# Redesigning a minibinder against a DUF2188 family protein

The target is a DUF2188 family protein from Alphaproteobacteria.

Target sequence: MARAQYFVVLHEGQWKIKHNDKHYGPYQTQKAAIKEAVDTAHKAGKQGHDAQVLVQGENNQFRTEWTYGNDPYPPKG

Starting minibinder sequence: MLRRIINILERIIDKLFSLMVKTINKALDIVEKILGGSSLLRRAKDKAMVFVANQFGLIIVRLEKEVRRLKREEERERRRRHQ

In silico complex, binder last:
């Protein structure tokens, strides 16, 4: 079973999604990056991957934002 | 050029971050295969990934802070030469 982490990071002054060695984006807002990361993680989860989204917060600390199988899709809000 | 050196270091740190994530994922796959999956193991995975991400995030922030300090030092030297 493959595991996948999508890290929403502030990279070079821009919001991006890090997956493995690659960055995707930029996105205009953190919320936009989170939405795309969750959509991507949900697709990976439907394919049998153990997928989760982690987000870099305002103090540069990460939090678990969404985990396939533990959080609703689409996310509430 | 200081910016080029910092960009290289940030790329190296980013690759180490990715390697650590891959290593943790492989270790967790092995543990899950041997002991079986559980909600406890899933929660432990989440905490491990947050911990690793925080460590590499702190290194990047420290590096960027040092770049800003050195950039201010370079600016002061430039002004002294033009007096």
């Amino acid at each position: 079973m493959a595991r996948a982490q999508y890290f929403v990071v502030l990279h070079e002054g821009q919001w991006k999604i890090k997956h493995n060695d690659k960055h995707y984006g930029p996105y205009q807002t953190q919320k936009a990056a989170i939405k795309e990361a969750v959509d991507t993680a949900h697709k990976a989860g439907k394919q049998g991957h153990d997928a989760q989204v982690l987000v870099q917060g305002e103090n540069n600390q990460f939090r678990t934002e969404w985990t396939y199988g533990n959080d609703p899709y689409p996310p509430k809000g | 050029m200081l910016r080029r050196i910092i960009n290289i270091l940030e790329r190296i740190i980013d690759k180490l971050f990715s390697l650590m994530v891959k290593t943790i994922n492989k270790a967790l796959d092995i543990v899950e295969k041997i002991l079986g999956g559980s909600s406890l193991l899933r929660r432990a995975k989440d905490k491990a990934m947050v911990f690793v991400a925080n460590q590499f995030g702190l290194i990047i922030v420290r590096l960027e802070k040092e770049v800003r300090r050195l950039k201010r030092e370079e600016e002061r030297e430039r002004r002294r030469r033009h007096q």

All structures and outcomes here come from computed predictions, not from measurements.

## Round 1: V50D

The substitution V50D, in the binder's second helix, leaves predicted affinity about the same. Val50 rests against target Phe62 and Arg63, whereas the aspartate hydrogen-bonds to the backbone and side chain of target Thr64. The binder also shifts, gaining contact with target Phe7 and Val9 while its Ser18 loses its hydrogen bonds. The gains and losses may cancel, and the starting design remains the baseline.

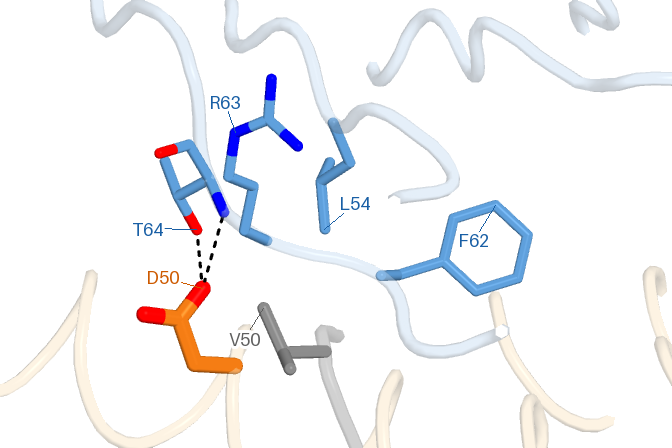
V50D beside target Phe62, Arg63 and Thr64, with the old side chain gray, the new one orange and target residues blue. Throughout, dashed lines are the polar contacts of just the one model drawn; the text counts only contacts that most of the models share.

## Round 2: M49R

With M49R, the binder is predicted to bind far more weakly. Met49, in helix 2, lies against target Gln5, but the arginine variant cannot be placed reliably on the target. A plausible reason is that this spot suits a flexible, nonpolar chain and cannot repay the cost of stripping water from a charged group. Met49 stays.

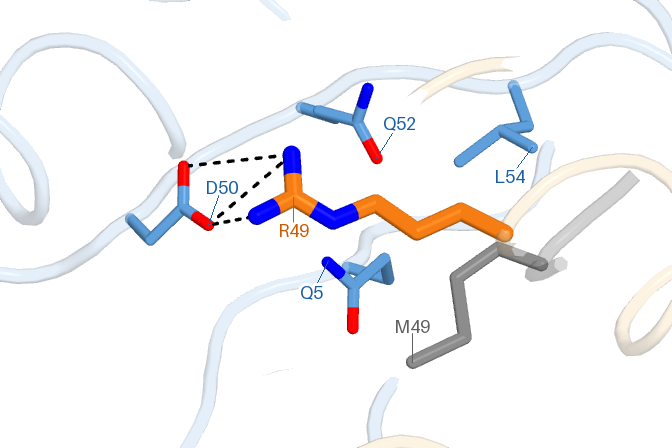
M49R near target Gln5, Asp50, Gln52 and Leu54.

## Round 3: L28Y, M49L and V50N

Combining L28Y, M49L and V50N makes predicted affinity much lower. In the baseline, Leu28 of helix 1 touches target Arg3, Met49 meets target Gln5, and Val50 meets target Phe62 and Arg63. The variant yields no dependable complex, so the effects of a bulkier ring, a branched chain and a polar amide cannot be separated. None is kept.

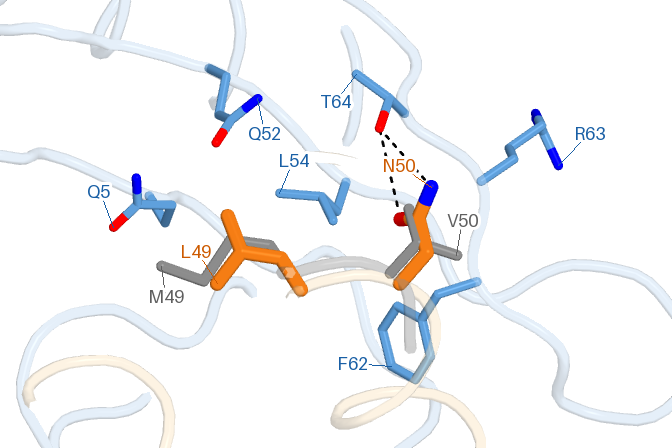
V50N and M49L among target Gln5, Gln52, Leu54, Phe62 and Arg63.

## Round 4: S18K, R42L and D46P

The design carrying S18K, R42L and D46P is predicted to bind more tightly. In helix 1, Ser18 hydrogen-bonds to target Lys18, Asn20 and Asp21; the lysine replacing it forms a salt bridge with Asp21, a loop residue. In helix 2, position 42 only grazes the target before and after. Pro46 gives up the aspartate's hydrogen bond to target Gln52 but still leans on target Thr64.

The binder also shifts, bringing its Met20 and Ile24 onto target Phe7. This nonpolar packing and the salt bridge may both help, although no single substitution can be credited. All three enter the baseline.

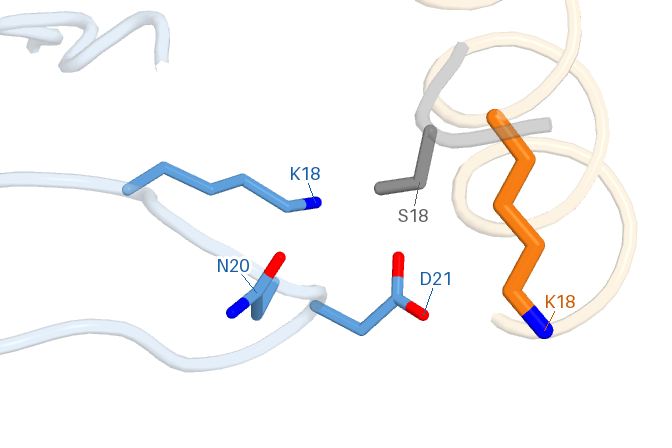
S18K with target Lys18, Asn20 and Asp21.

## Round 5: E32F

Predicted affinity is far lower after E32F. Glu32, in helix 1, forms a salt bridge with target Arg3 while lying near the like-charged target Asp50. Phenylalanine would remove the repulsion and the attraction together, and no convincing binding position emerges. The salt bridge probably matters more, though the ring's bulk could also interfere. Glu32 is retained.

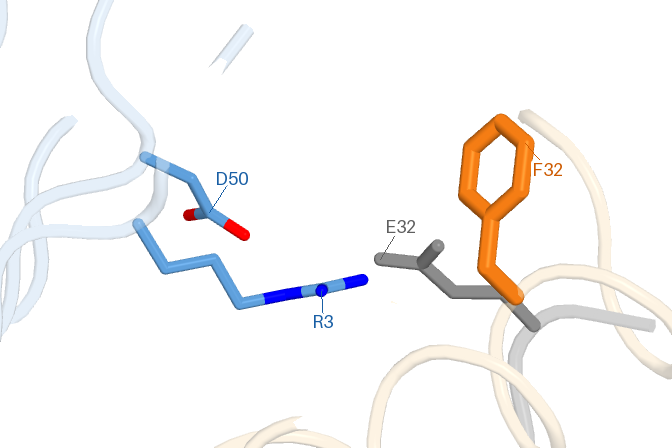
E32F beside target Arg3 and Asp50.

## Round 6: F17V, D29K and R68D

Together, F17V, D29K and R68D give a binder predicted to bind much more weakly. In the baseline, Phe17 covers target Phe7 and Lys18, Asp29 pairs with target Arg3, and Arg68 of helix 2 touches target Glu12. The variant's placement is uncertain, but valine would shrink the packing surface, and each charge reversal would bring like charges together. Any of these could contribute, and the baseline stands.

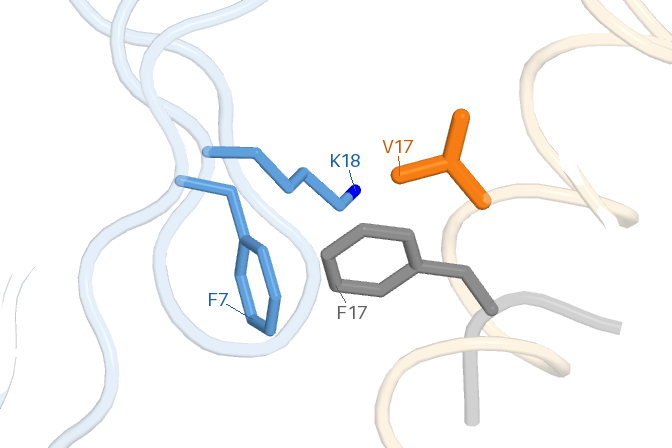
F17V next to target Phe7 and Lys18.

## Round 7: F17W

F17W raises predicted affinity. From helix 1, tryptophan keeps the phenylalanine's contacts with target Phe7 and Lys18 and extends to target Val9. The larger indole ring probably covers more of the nonpolar surface on these strands. That appears to outweigh losses elsewhere, including the salt bridge from binder Asp14 to target Lys18. Trp17 joins the baseline.

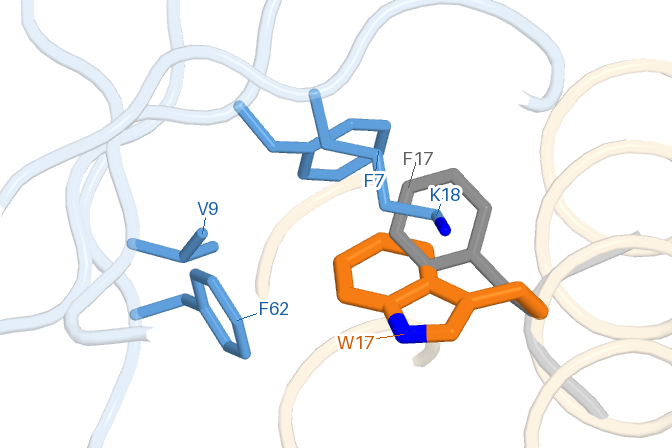
F17W among target Phe7, Val9, Lys18 and Phe62.

## Round 8: N54H

The N54H variant is predicted to bind far more weakly. Asn54, in helix 2, lies against target Gln61 and Phe62 and hydrogen-bonds to the Phe62 backbone. Histidine keeps only the Gln61 contact. Backbone groups in a strand have little freedom to adjust, so the ring probably cannot reproduce the small amide's bonding geometry. Asn54 remains.

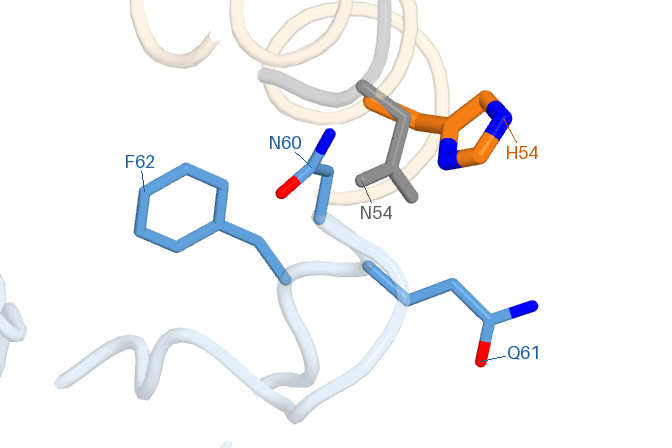
N54H alongside target Asn60, Gln61 and Phe62.

## Round 9: M20I

With M20I, predicted affinity is lower. Methionine and isoleucine both reach target Phe7 from helix 1, and the contacts do not explain the decline. Isoleucine branches close to the backbone and may adapt less readily to the ring. The baseline keeps Met20.

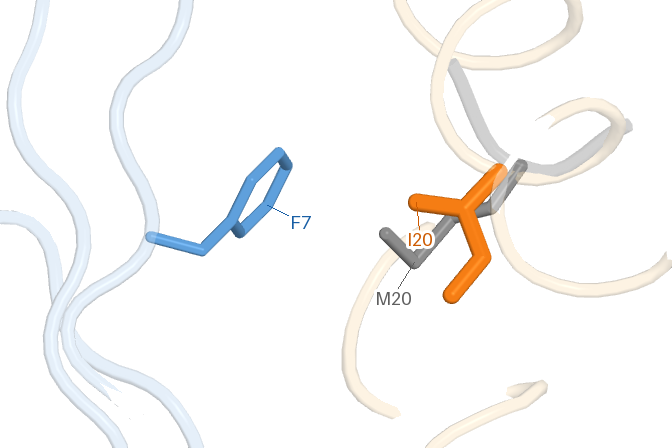
M20I beside target Phe7.

## Round 10: W17I, K18R and N54I

Introducing W17I, K18R and N54I sharply lowers predicted affinity. No trustworthy complex results, so only the old contacts offer clues. Isoleucine lacks the broad face that Trp17 presents to target Phe7, Val9 and Lys18, and its side chain cannot replace the hydrogen bond from Asn54 to target Phe62. Arginine at least preserves the charge facing target Asp21. The individual effects are unresolved, and the set is dropped.

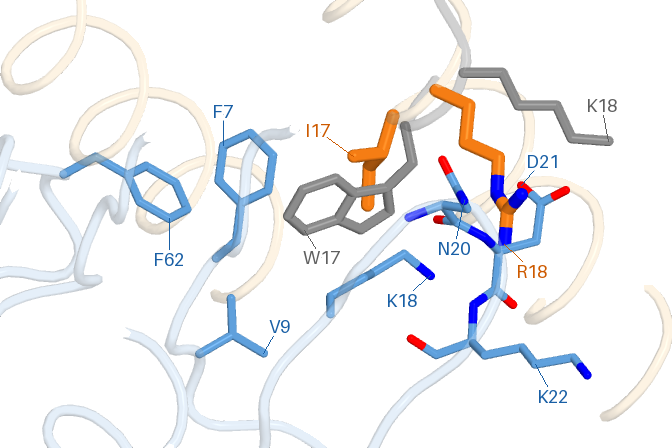
W17I and K18R, laid onto the earlier design's pose, near target Phe7, Val9, Lys18 and Asp21.

## Round 11: N25H, M49W and N54W

A binder with N25H, M49W and N54W is predicted to bind much more weakly. In the baseline, Asn25 of helix 1 hydrogen-bonds to target Gln5, Met49 now sits against target Gln52 and Leu54, and Asn54 bonds to the target backbone at Phe62. Each substitution adds a ring, so crowding and lost hydrogen bonds are plausible, but the modelled complex is too uncertain to show either. The baseline is unchanged.

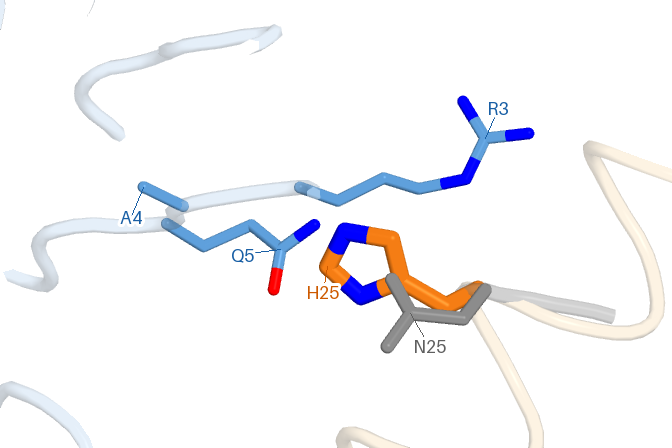
N25H, superimposed on the earlier design's pose, with target Arg3, Ala4 and Gln5.

## Round 12: W17Y

W17Y gives far lower predicted affinity. Tyrosine still touches target Lys18 but loses the tryptophan's contacts with target Phe7 and Val9. An aromatic ring alone seems insufficient. Since phenylalanine does reach Phe7 in earlier designs, tyrosine's polar hydroxyl may be steering the ring away from the nonpolar patch. Trp17 stays.

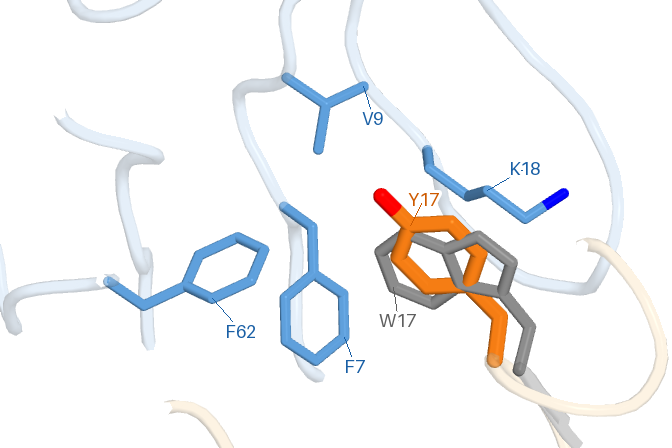
W17Y with target Phe7, Val9, Lys18 and Phe62.

## Round 13: V50D

Made on the present baseline, V50D yields a design predicted to bind more tightly. The aspartate preserves valine's packing against target Arg63 and Thr64 and adds hydrogen bonds to the Thr64 backbone and side chain. Elsewhere, binder Trp17 reaches target Phe62, and binder Val21 regains target Phe7.

In round 1, the same substitution comes with a shift and the loss of the Ser18 hydrogen bonds. Here it seems to carry no comparable cost, which suggests that its value depends on the surrounding interface. Asp50 enters the baseline.

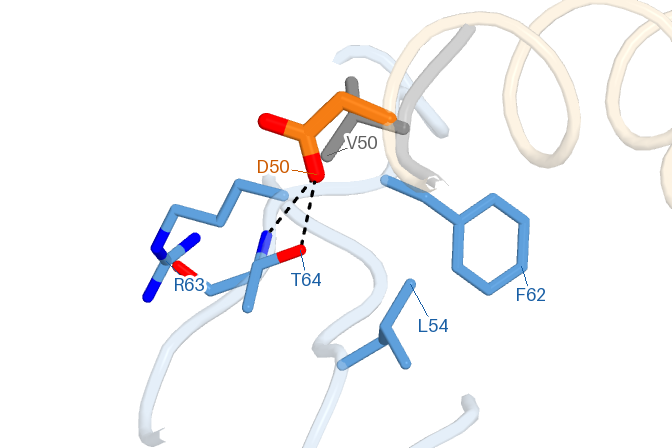
V50D near target Leu54, Phe62, Arg63 and Thr64.

## Round 14: V61Q

Predicted affinity falls steeply with V61Q. Either side chain touches target Asn60, so the local contact offers no explanation. Farther along helix 2, however, binder Arg68 and Lys71 lose their packing and salt bridge, respectively, with target Glu12. The longer, polar glutamine may disturb how this end of the helix settles. Val61 is kept.

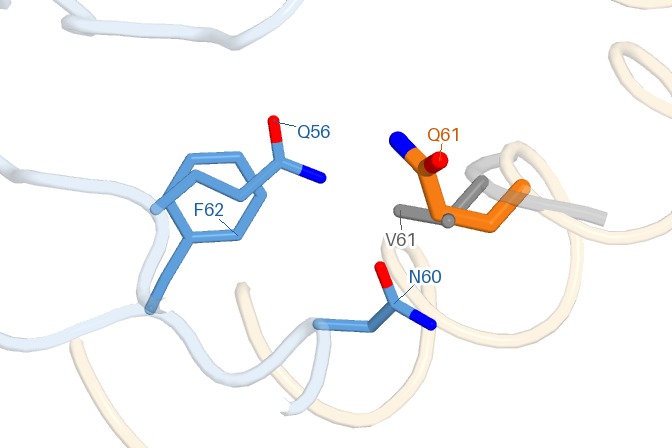
V61Q beside target Gln56, Asn60 and Phe62.

## Round 15: D14E, K18Y and G57N

With D14E, K18Y and G57N, predicted affinity is higher. In helix 1, Asp14 has no persistent partner, while the longer glutamate forms a salt bridge with target Lys18. Tyr18 gives up the bridge to target Asp21 and finds no lasting replacement. In helix 2, Gly57 scarcely meets target Phe62, whereas asparagine packs against it and hydrogen-bonds to the backbone of target Asn60.

The new contacts plausibly outweigh the lost bridge, though their shares are unknown. All three substitutions are carried forward.

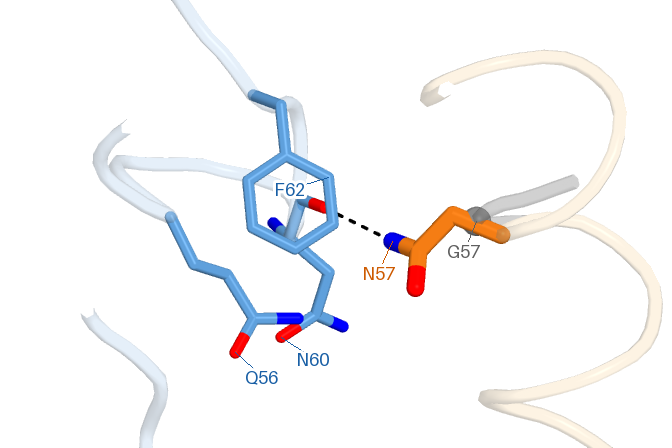
G57N with target Gln56, Asn60 and Phe62.

## Round 16: D29Y

The D29Y design is predicted to bind far more weakly. Asp29, in helix 1, forms a salt bridge with target Arg3, which tyrosine merely brushes. As with E32F, replacing an acid near this arginine with a neutral ring is costly, suggesting that charge pairing matters here. The baseline retains Asp29.

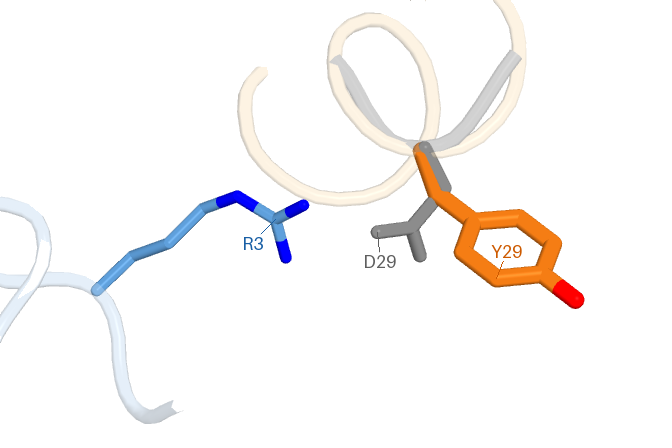
D29Y next to target Arg3.

## Round 17: W17E, P46N and A53I

The combination of W17E, P46N and A53I has much lower predicted affinity. In the baseline, Trp17 covers target Phe7, Val9 and Lys18. In helix 2, Pro46 meets target Thr64 through packing and a backbone hydrogen bond, and Ala53 fits against target Phe62. Glutamate would put charge on a nonpolar patch, and isoleucine might crowd Phe62, but without a reliable complex these remain inferences. None is adopted.

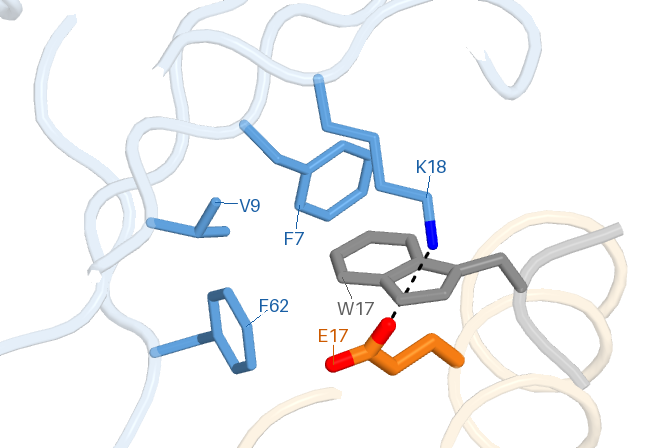
W17E among target Phe7, Val9, Lys18 and Phe62.

## Round 18: E14D, W17F and N57G

After E14D, W17F and N57G, each restoring a starting residue, the binder is predicted to bind much more weakly. Asp14 maintains the salt bridge to target Lys18, but Phe17 no longer reaches target Val9. Gly57 loses the hydrogen bond to target Asn60 and most contact with target Phe62. Binder Pro46 also loses its backbone bond to target Thr64. The result agrees with rounds 7 and 15 without isolating a cause, and the baseline holds.

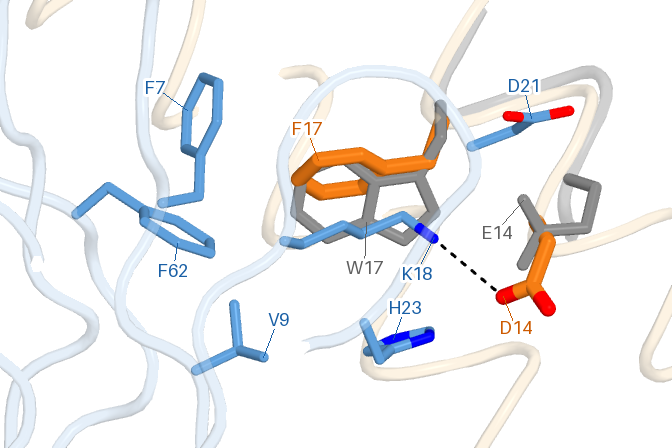
W17F and E14D near target Phe7, Val9, Lys18 and His23.

## The final design

The best design overall is the baseline from round 15, which is predicted to bind far more tightly than the start. It carries D14E, F17W, S18Y, R42L, D46P, V50D and G57N, and its interface is modelled with confidence.

Final sequence: MLRRIINILERIIEKLWYLMVKTINKALDIVEKILGGSSLLLRAKPKAMDFVANQFNLIIVRLEKEVRRLKREEERERRRRHQ

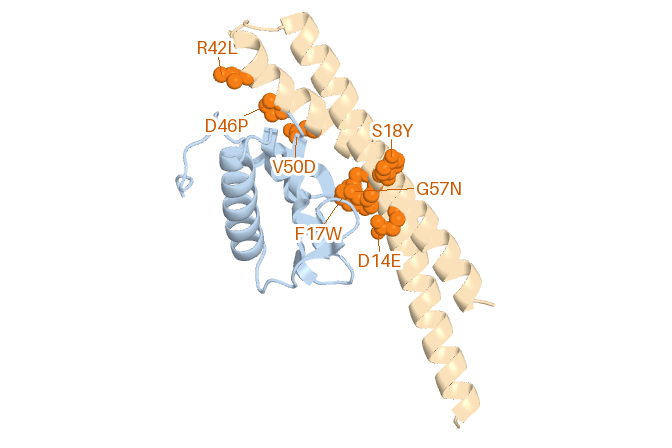
The whole final complex, with the target pale blue, the binder pale orange and side chains that differ from the start as orange spheres.

## What this target wants from a binder

Along helix 1, the predictions favor broad nonpolar coverage around target Phe7 and Val9. Tryptophan at binder position 17 is preferred to phenylalanine or tyrosine. Binder Met20, Val21 and Ile24 also surround Phe7, with flexible methionine preferred to isoleucine at 20. Polar contacts flank this patch: acids at binder positions 29 and 32 pair with target Arg3, Asn25 bonds to target Gln5, and Glu14 pairs with target Lys18.

Along helix 2, they favor short polar side chains that hydrogen-bond to the target's strand backbone: Asp50 to Thr64, Asn54 to Phe62 and Asn57 to Asn60. Binder Pro46, Met49, Ala53 and Val61 supply the neighbouring packing. The benefit of binder Asp50 depends on context, and support for Glu14, Pro46 and Asn57 comes only from combined substitutions.

The predictions argue against replacing the acids facing target Arg3 with aromatic rings, shrinking Trp17, putting a ring at binder position 54, or placing arginine at 49 or glutamine at 61. They favor a binder that covers the nonpolar patch, complements the charges beside it and satisfies the exposed strand backbone.